A nanobody against a bacterial GyrI-like protein

The target was a bacterial protein containing a GyrI-like small molecule binding domain.

Target sequence: MTKTDFKKTLKKFYNPKPKRYEIIEIPKMNFLMIDGKGVPGTSQAYIDSLAALYPLTYKLKFMAKAMDQDYVVPSLQALWWADDMNDFVAGNKHNWQWTLMLMQPEWITPDMVGQARVDVEAKKDAPKLLQNVRFEAYDEGMVAQYLHIGSYDDEGPVLKFMHKEFIPAEGYRMHGKHHEIYISDPRKVAAVKLKTILRHPVIVV

Starting nanobody: QVQLQESGGGLVQPGGSLRLSCAASGSASILAVVGWYRQPPGKQREWVATIIGKTFTLYADSVKGRFAISRDNAKNTVYLQMNDLKPEDTAVYYCNAELFGQESWGQGTQVTVSS

The two are predicted to dock like this:
């Protein structure tokens, strides 16, 4: 039957118009999440965390497909921070902390997650970090958002303008954690064509 | 763009075996999540098996214990070993790759199990 694609049904949040700064309210959504620390993309912790998220996510997808509620697994998302924000700004990536997360549609229930975890744990090839994956709602609220097209290294100027000019001009201040949504696979797409949604939660001054 | 090409289909007697291959284009990214689907005559496409990463596998109940999915990352290829084939396994078999919210499908390869 027809699969749900959240880039089509939730366009504001997962397929916004590119290269536009905006203030938008993000509704509460459910996620599979796993925390870690260290260099994004290359550390063993990062690699092992992805290896734990995806088996559970795909088990749930196929359980939902059996209920005639199939969907395209959404893009990978991450929250990023450092204990010392100077390390974050300076790019001292081995001190970065992160939450890797995959959005789960509203029809994925805690009972389904519990059953999927049992089923994945029972397999001989169960991921070693499976027990570190949690299922939680995340209510991000009001955010500044921008769909960046370009390399990850080119995000600096975008984030500087967002933080120092756009957010204050709109009457807000920053709150919470930096958030990225990886629309493009960096292994398949040239760096200058990568699409990444950049978000930062805000509150009224 | 990822191009997927299935091969290995054919005519086989009940109880026989076939191995299907799904090759990605040579410059493509490593396939993270690859699945096999099948469309029996006059029916809708149905899921068969999925491999995630190097070794994590999921199977539809109808093929569990008879089919085995595997991958060879050096060749950028995923295999479906089909054993103890039955007439109800007759279908066009499709390879599917999912990479961070994007899907690619192959053209399909016919498997016919005749008695």
């Amino acid at each position: 039957m027809t699969k749900t694609d959240f880039k089509k049904t939730l366009k504001k949040f997962y397929n916004p118009k590119p290269k536009r700064y905006e203030i938008i309210e993000i509704p509460k959504m459910n996620f599979l999440m796993i925390d870690g620390k260290g260099v994004p993309g290359t550390s063993q912790a990062y690699i092992d965390s992805l290896a734990a998220l995806y088996p559970l996510t795909y088990k749930l997808k196929f359980m939902a497909k059996a209920m005639d509620q199939d969907y395209v697994v959404p893009s990978l998302q991450a929250l990023w921070w450092a204990d010392d924000m100077n390390d974050f700004v300076a790019g001292n990536k081995h001190n970065w902390q992160w939450t890797l997360m995959l959005m789960q549609p509203e029809w994925i229930t805690p009972d389904m997650v519990g059953q999927a975890r049992v089923d994945v744990e029972a397999k001989k090839d169960a991921p070693k970090l499976l027990q570190n994956v949690r299922f939680e709602a995340y209510d991000e609220g009001m955010v500044a958002q921008y769909l960046h097209i370009g390399s990850y290294d080119d995000e600096g100027p975008v984030l500087k303008f967002m933080h120092k000019e756009f957010i204050p001009a709109e009457g807000y201040r920053m709150h919470g954690k930096h958030h990225e949504i990886y629309i493009s696979d960096p292994r398949k797409v040239a760096a200058v064509k990568l699409k990444t949604i950049l978000r930062h939660p805000v509150i009224v001054v | 763009q990822v191009q997927l090409q299935e091969s290995g289909g054919g005519l086989v007697q009940p109880g026989g075996s076939l191995r299907l291959s799904c090759a990605a284009s040579g410059s493509a990214s490593i396939l993270a999540v690859v699945g096999w689907y099948r469309q029996p005559p006059g029916k809708q496409r149905e899921w068969v098996a999925t491999i995630i990463g190097k070794t994590f596998t999921l199977y539809a109940d109808s093929v569990k214990g008879r089919f085995a999915i595997s991958r060879d990352n050096a060749k950028n290829t995923v295999y479906l070993q089909m054993n103890d084939l039955k007439p109800e396994d007759t279908a066009v078999y499709y390879c599917n790759a999912e990479l961070f919210g994007q899907e690619s499908w192959g053209q399909g390869t016919q498997v016919t199990v005749s008695s």

The site combined a helical surface, bearing Y54, P55, Y58, K59 and F62, with several loops. These included the stretches from Y71 to L76 and from I183 to V189, the second carrying the charged D185, R187 and K188. Target K3 and K7, near the N terminus, and V120, K123 and D125 also belonged to the site. Residues are numbered sequentially along each chain, not by an antibody scheme.

All structures and binding effects were computed from models of the interface, not measured. Each step made one substitution in the incumbent, the best design up to that point.

The first step, F56M in CDR2, was predicted to bind more weakly than the starting design. The phenylalanine had rested against target P55, V120 and K123, whereas the methionine variant could not be placed on the target with confidence. Methionine is also hydrophobic, but it is narrow and flexible, and may have been a poor replacement for a flat ring. The starting design remained the incumbent.

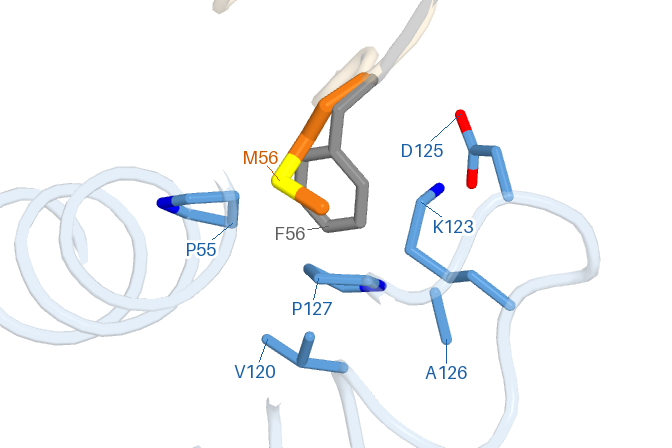
F56M laid onto the earlier design's pose, with the old side chain in gray, the new one in orange and target residues, including P55, V120 and K123, in blue. Throughout, dashed lines are the polar contacts of just the one model drawn; only those that persist from model to model count as bonds in the text.

Next door, T57Q came out behind in the prediction and was dropped. T57 had formed a hydrogen bond to target K123 through its backbone, and the variant had no reliable binding pose. Glutamine offers the same backbone groups, so this contact did not explain the result. The branched threonine may have helped hold the local shape of CDR2.

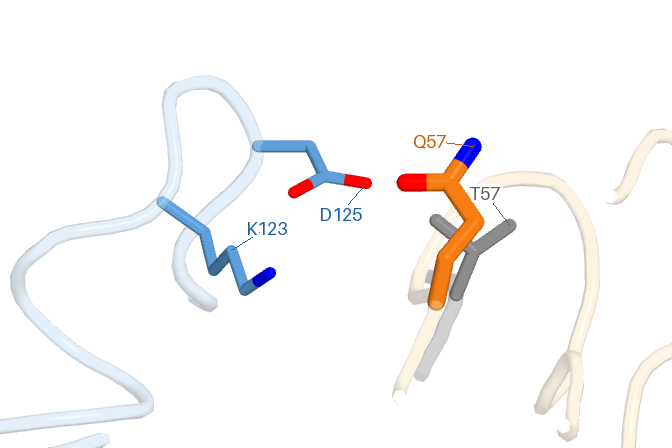
T57Q shown with target K123 and D125.

With I52V, also in CDR2, predicted binding was much stronger. Valine touched the same target residues as isoleucine, Y54, P55 and Y58, while binder F100 lost its contact with target L76. These contacts offered no clear reason for so large a gain, although a side chain shorter by one carbon may have sat more comfortably against the helix. The variant became the incumbent.

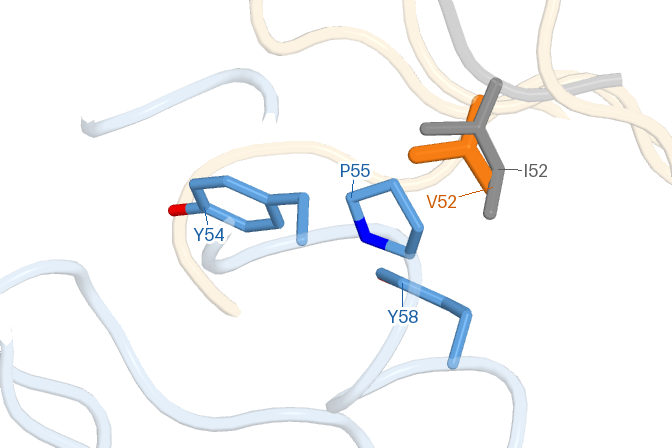
I52V shown with target Y54, P55 and Y58.

A32E in CDR1 ranked far higher and was carried forward with V52. The alanine had made no consistent contact with the target. Glutamate formed a salt bridge with target R187, and binder F100 regained its contact with target L76. The gain plausibly came from giving an unused position both the reach and the charge to engage a basic loop.

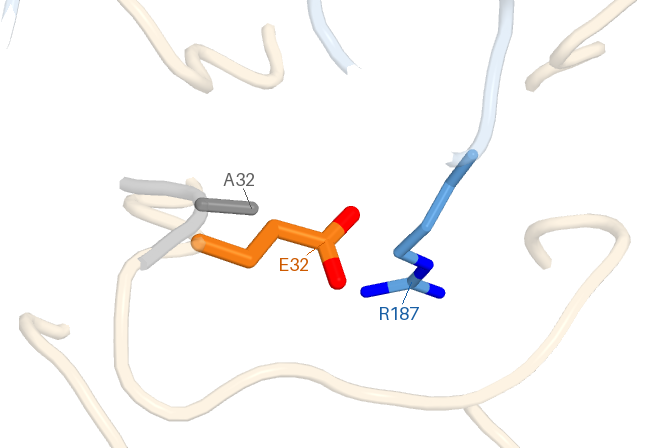
A32E shown with target R187.

L58A in CDR2 was computed to be strongly unfavorable. The leucine had lain against target Y58, K59 and F62, where two aromatic rings and the hydrocarbon part of a lysine offered a largely nonpolar surface. With alanine, the model found no convincing placement for the nanobody. A methyl group was probably too small to cover that surface, and L58 stayed.

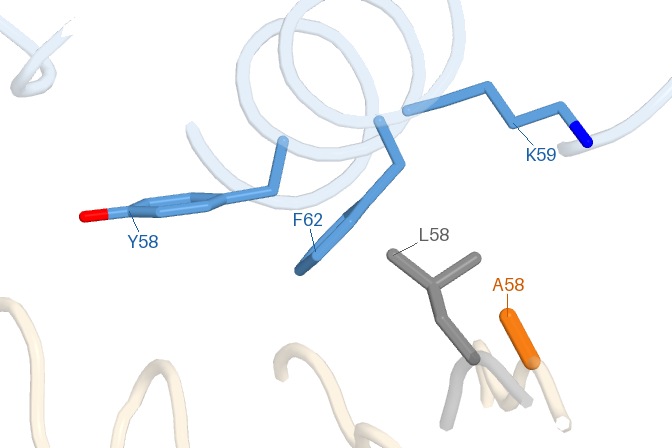
L58A shown with target Y58, K59 and F62.

In CDR3, F100P was predicted to bind far more weakly and was set aside. The phenylalanine had reached target L76, S184, D185 and P186, linking two loops of the site, and the proline variant's pose was uncertain. Proline removes most of that reach, restricts the backbone and lacks an amide hydrogen. Any of these could have disturbed the fit of CDR3.

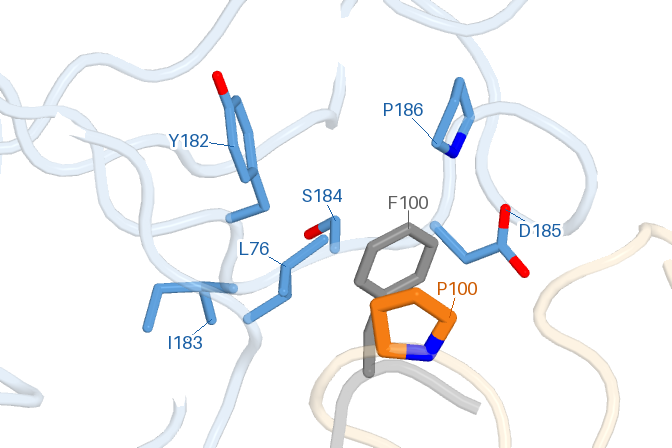
F100P shown with target L76 and Y182 through P186.

I30T in CDR1 left predicted binding essentially unchanged. The isoleucine had only grazed target I47 and A51, and the smaller, more polar threonine made no lasting contact. Elsewhere, binder E32 settled against target R187 while binder F100 lost touch with target L76. Position 30 seemed to contribute little in this design, and the incumbent kept its isoleucine.

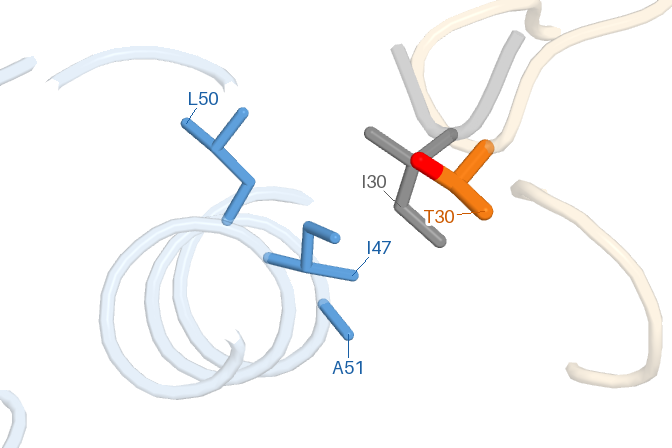
I30T shown with target I47, L50 and A51.

V33A, also in CDR1, came out ahead in the prediction. Alanine still touched target Y58, as valine had, and the other changes appeared in CDR3. Binder E98 gained contact with target V72 and a hydrogen bond to the backbone of target V73, and binder E103 pressed against target K3, although binder F100 lost target L76. Removing two methyl groups may have let the neighboring loop settle closer. A33 joined V52 and E32 in the incumbent.

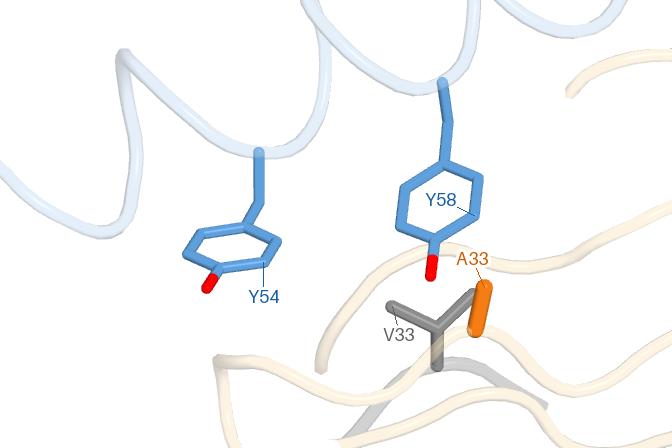
V33A shown with target Y54 and Y58.

G101D in CDR3 ranked lower. The glycine had made a backbone hydrogen bond to target K7. Aspartate kept that bond, added a salt bridge to the same lysine and touched target P74 and S75. However, it also brought its negative charge close to target D5, and binder F100 lost a backbone hydrogen bond to target S75. Repulsion, or the loss of glycine's backbone freedom, may have outweighed the new ion pair. G101 was retained.

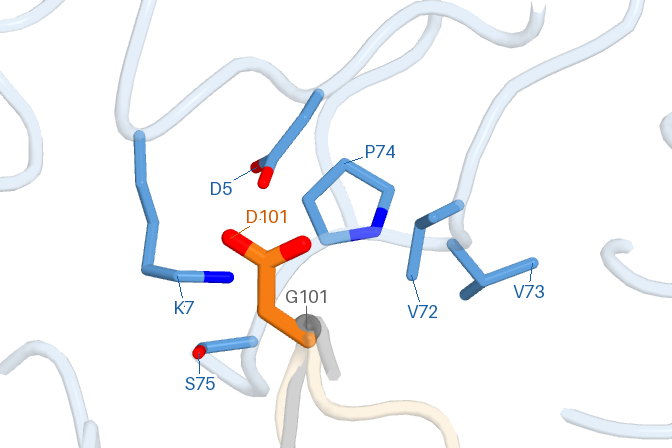
G101D shown with target D5, K7 and V72 through S75.

Predicted binding was much weaker with F100I. In the incumbent, F100 lay along target Y182 through P186 and bonded through its backbone to target S75. Isoleucine touched S75 and I183 through D185 but lost that bond, along with Y182 and P186. Binder E98 also lost target V72. New contacts elsewhere, from binder T57, L99 and G101 to target D125, K188 and V73 respectively, did not make up the difference. Isoleucine branches right beside the backbone, which may have made it an awkward fit, and it was not kept.

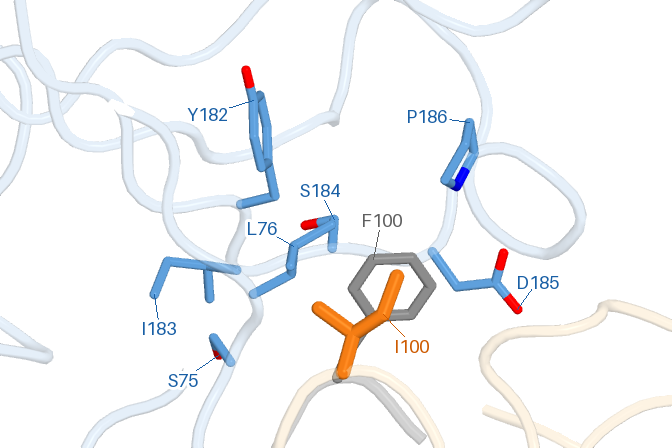
F100I shown with target S75, L76 and Y182 through P186.

S27Y in CDR1 was computed to be unfavorable. The serine's backbone had been hydrogen-bonded to target R187, whereas the tyrosine lost that bond and merely brushed target K188. The bulky ring probably kept this part of CDR1 from approaching the basic loop, so the incumbent was unchanged.

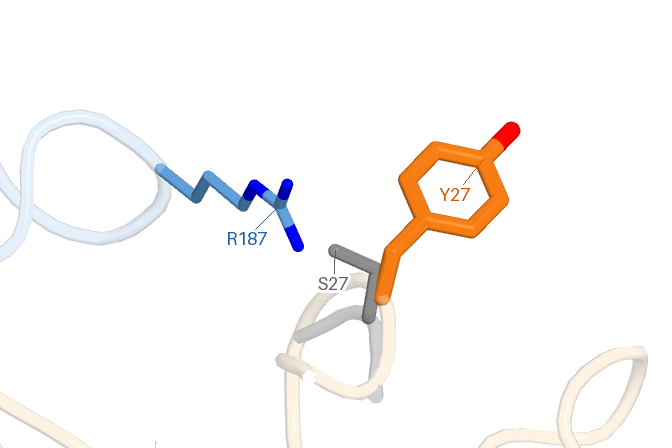
S27Y shown with target R187.

F100L was predicted to bind more tightly and became the incumbent. Leucine preserved the backbone hydrogen bond to target S75 and the contacts with target Y182 through D185, giving up P186 but gaining L76. In CDR1, binder S27 gained backbone hydrogen bonds to target R187 and K188, and binder S29 bonded to target D185. Leucine and isoleucine have the same composition, so their opposite outcomes pointed to shape. Like phenylalanine, leucine branches one carbon farther from the backbone, and its smaller end may have fitted better between the target loops.

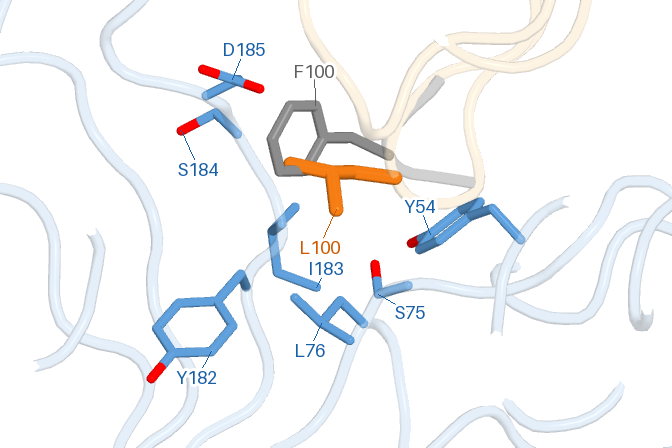
F100L shown with target Y54, S75, L76 and Y182 through D185.

F56Y ranked about level with the incumbent and was not adopted. Tyrosine kept the ring's contacts with target P55, V120 and K123 but not with D125, and binder V52 lost touch with target P55. The added hydroxyl found no hydrogen-bonding partner on the target. Set beside the methionine result, this suggested that the position favored an aromatic ring, with or without a hydroxyl.

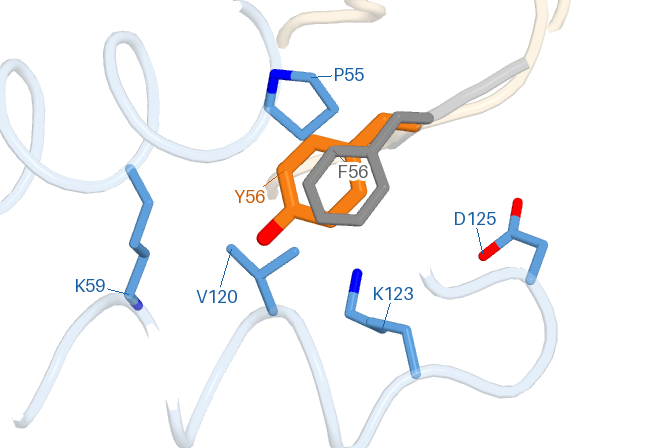
F56Y shown with target P55, K59, V120, K123 and D125.

T55L in CDR2 made no appreciable difference to the prediction. Threonine and leucine alike only skimmed target D125. At this edge of the interface, a larger hydrophobic side chain apparently had little to bury itself against, and T55 stayed.

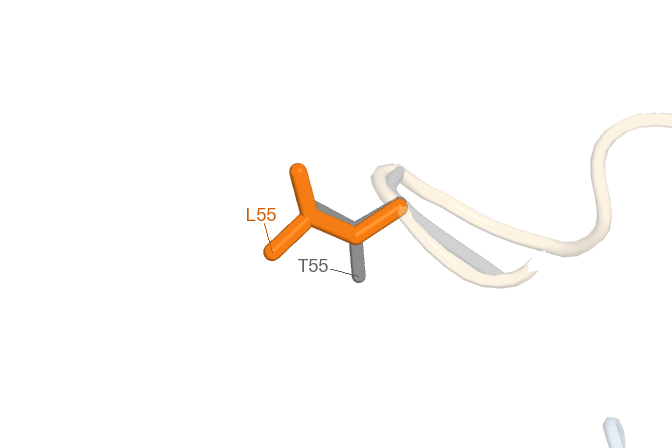
T55L, with no target residue close enough to be drawn.

A33L in CDR1 came out far behind in the prediction and was discarded. The alanine had sat against target Y58, and the leucine variant could not be positioned reliably. Alanine had ranked above valine, and leucine now fell well below alanine, a pattern consistent with very limited room beside the target's tyrosine.

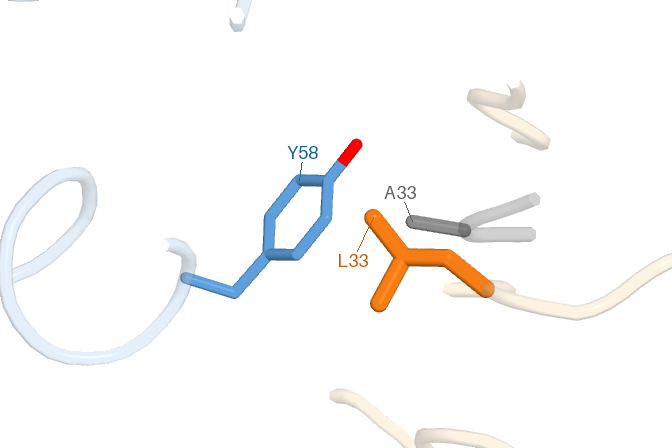
A33L shown with target Y58.

The best design overall carried A32E, V33A, I52V and F100L. It ranked far higher than the starting nanobody, and its interface was modelled with confidence.

Final nanobody: QVQLQESGGGLVQPGGSLRLSCAASGSASILEAVGWYRQPPGKQREWVATIVGKTFTLYADSVKGRFAISRDNAKNTVYLQMNDLKPEDTAVYYCNAELLGQESWGQGTQVTVSS

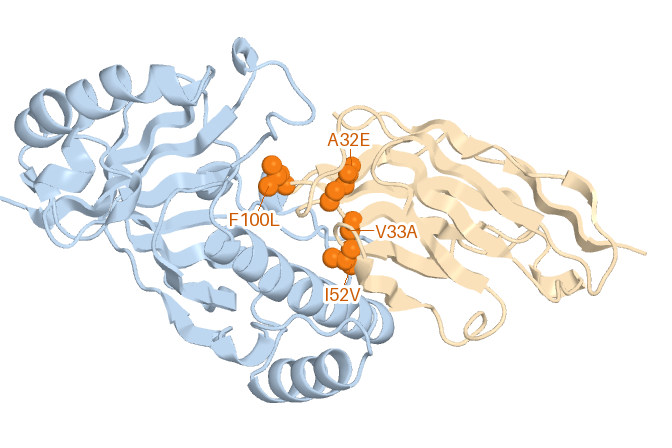
The final complex, with the target in pale blue, the binder in pale orange and the side chains that differ from the start as orange spheres.

On the target's helical surface, from Y54 to F62, the predictions favored nonpolar side chains of closely matched size. They preferred alanine at binder position 33, valine at 52 and leucine at 58, with an aromatic ring at 56 reaching toward target V120 and K123. Threonine was preferred to glutamine at 57. Binder L31, W47 and T50 also covered this surface in the final model, although none was varied.

Between the target loops containing S75 and D185, the predictions favored leucine at binder position 100, with its backbone bonded to S75, and glycine rather than aspartate at 101. Beside the basic loop they favored serine over tyrosine at 27 and glutamate at 32, whose salt bridge involved target R187 at first and K188 in the final model. The untested binder residues E98 and E103 ended up paired with target K61 and K3.

The changes to avoid, according to the predictions, were added bulk at binder positions 27 and 33, loss of the ring at 56, truncation at 58, proline or isoleucine at 100, and an acid close to target D5. The substitutions tried at the peripheral positions 30 and 55 mattered little.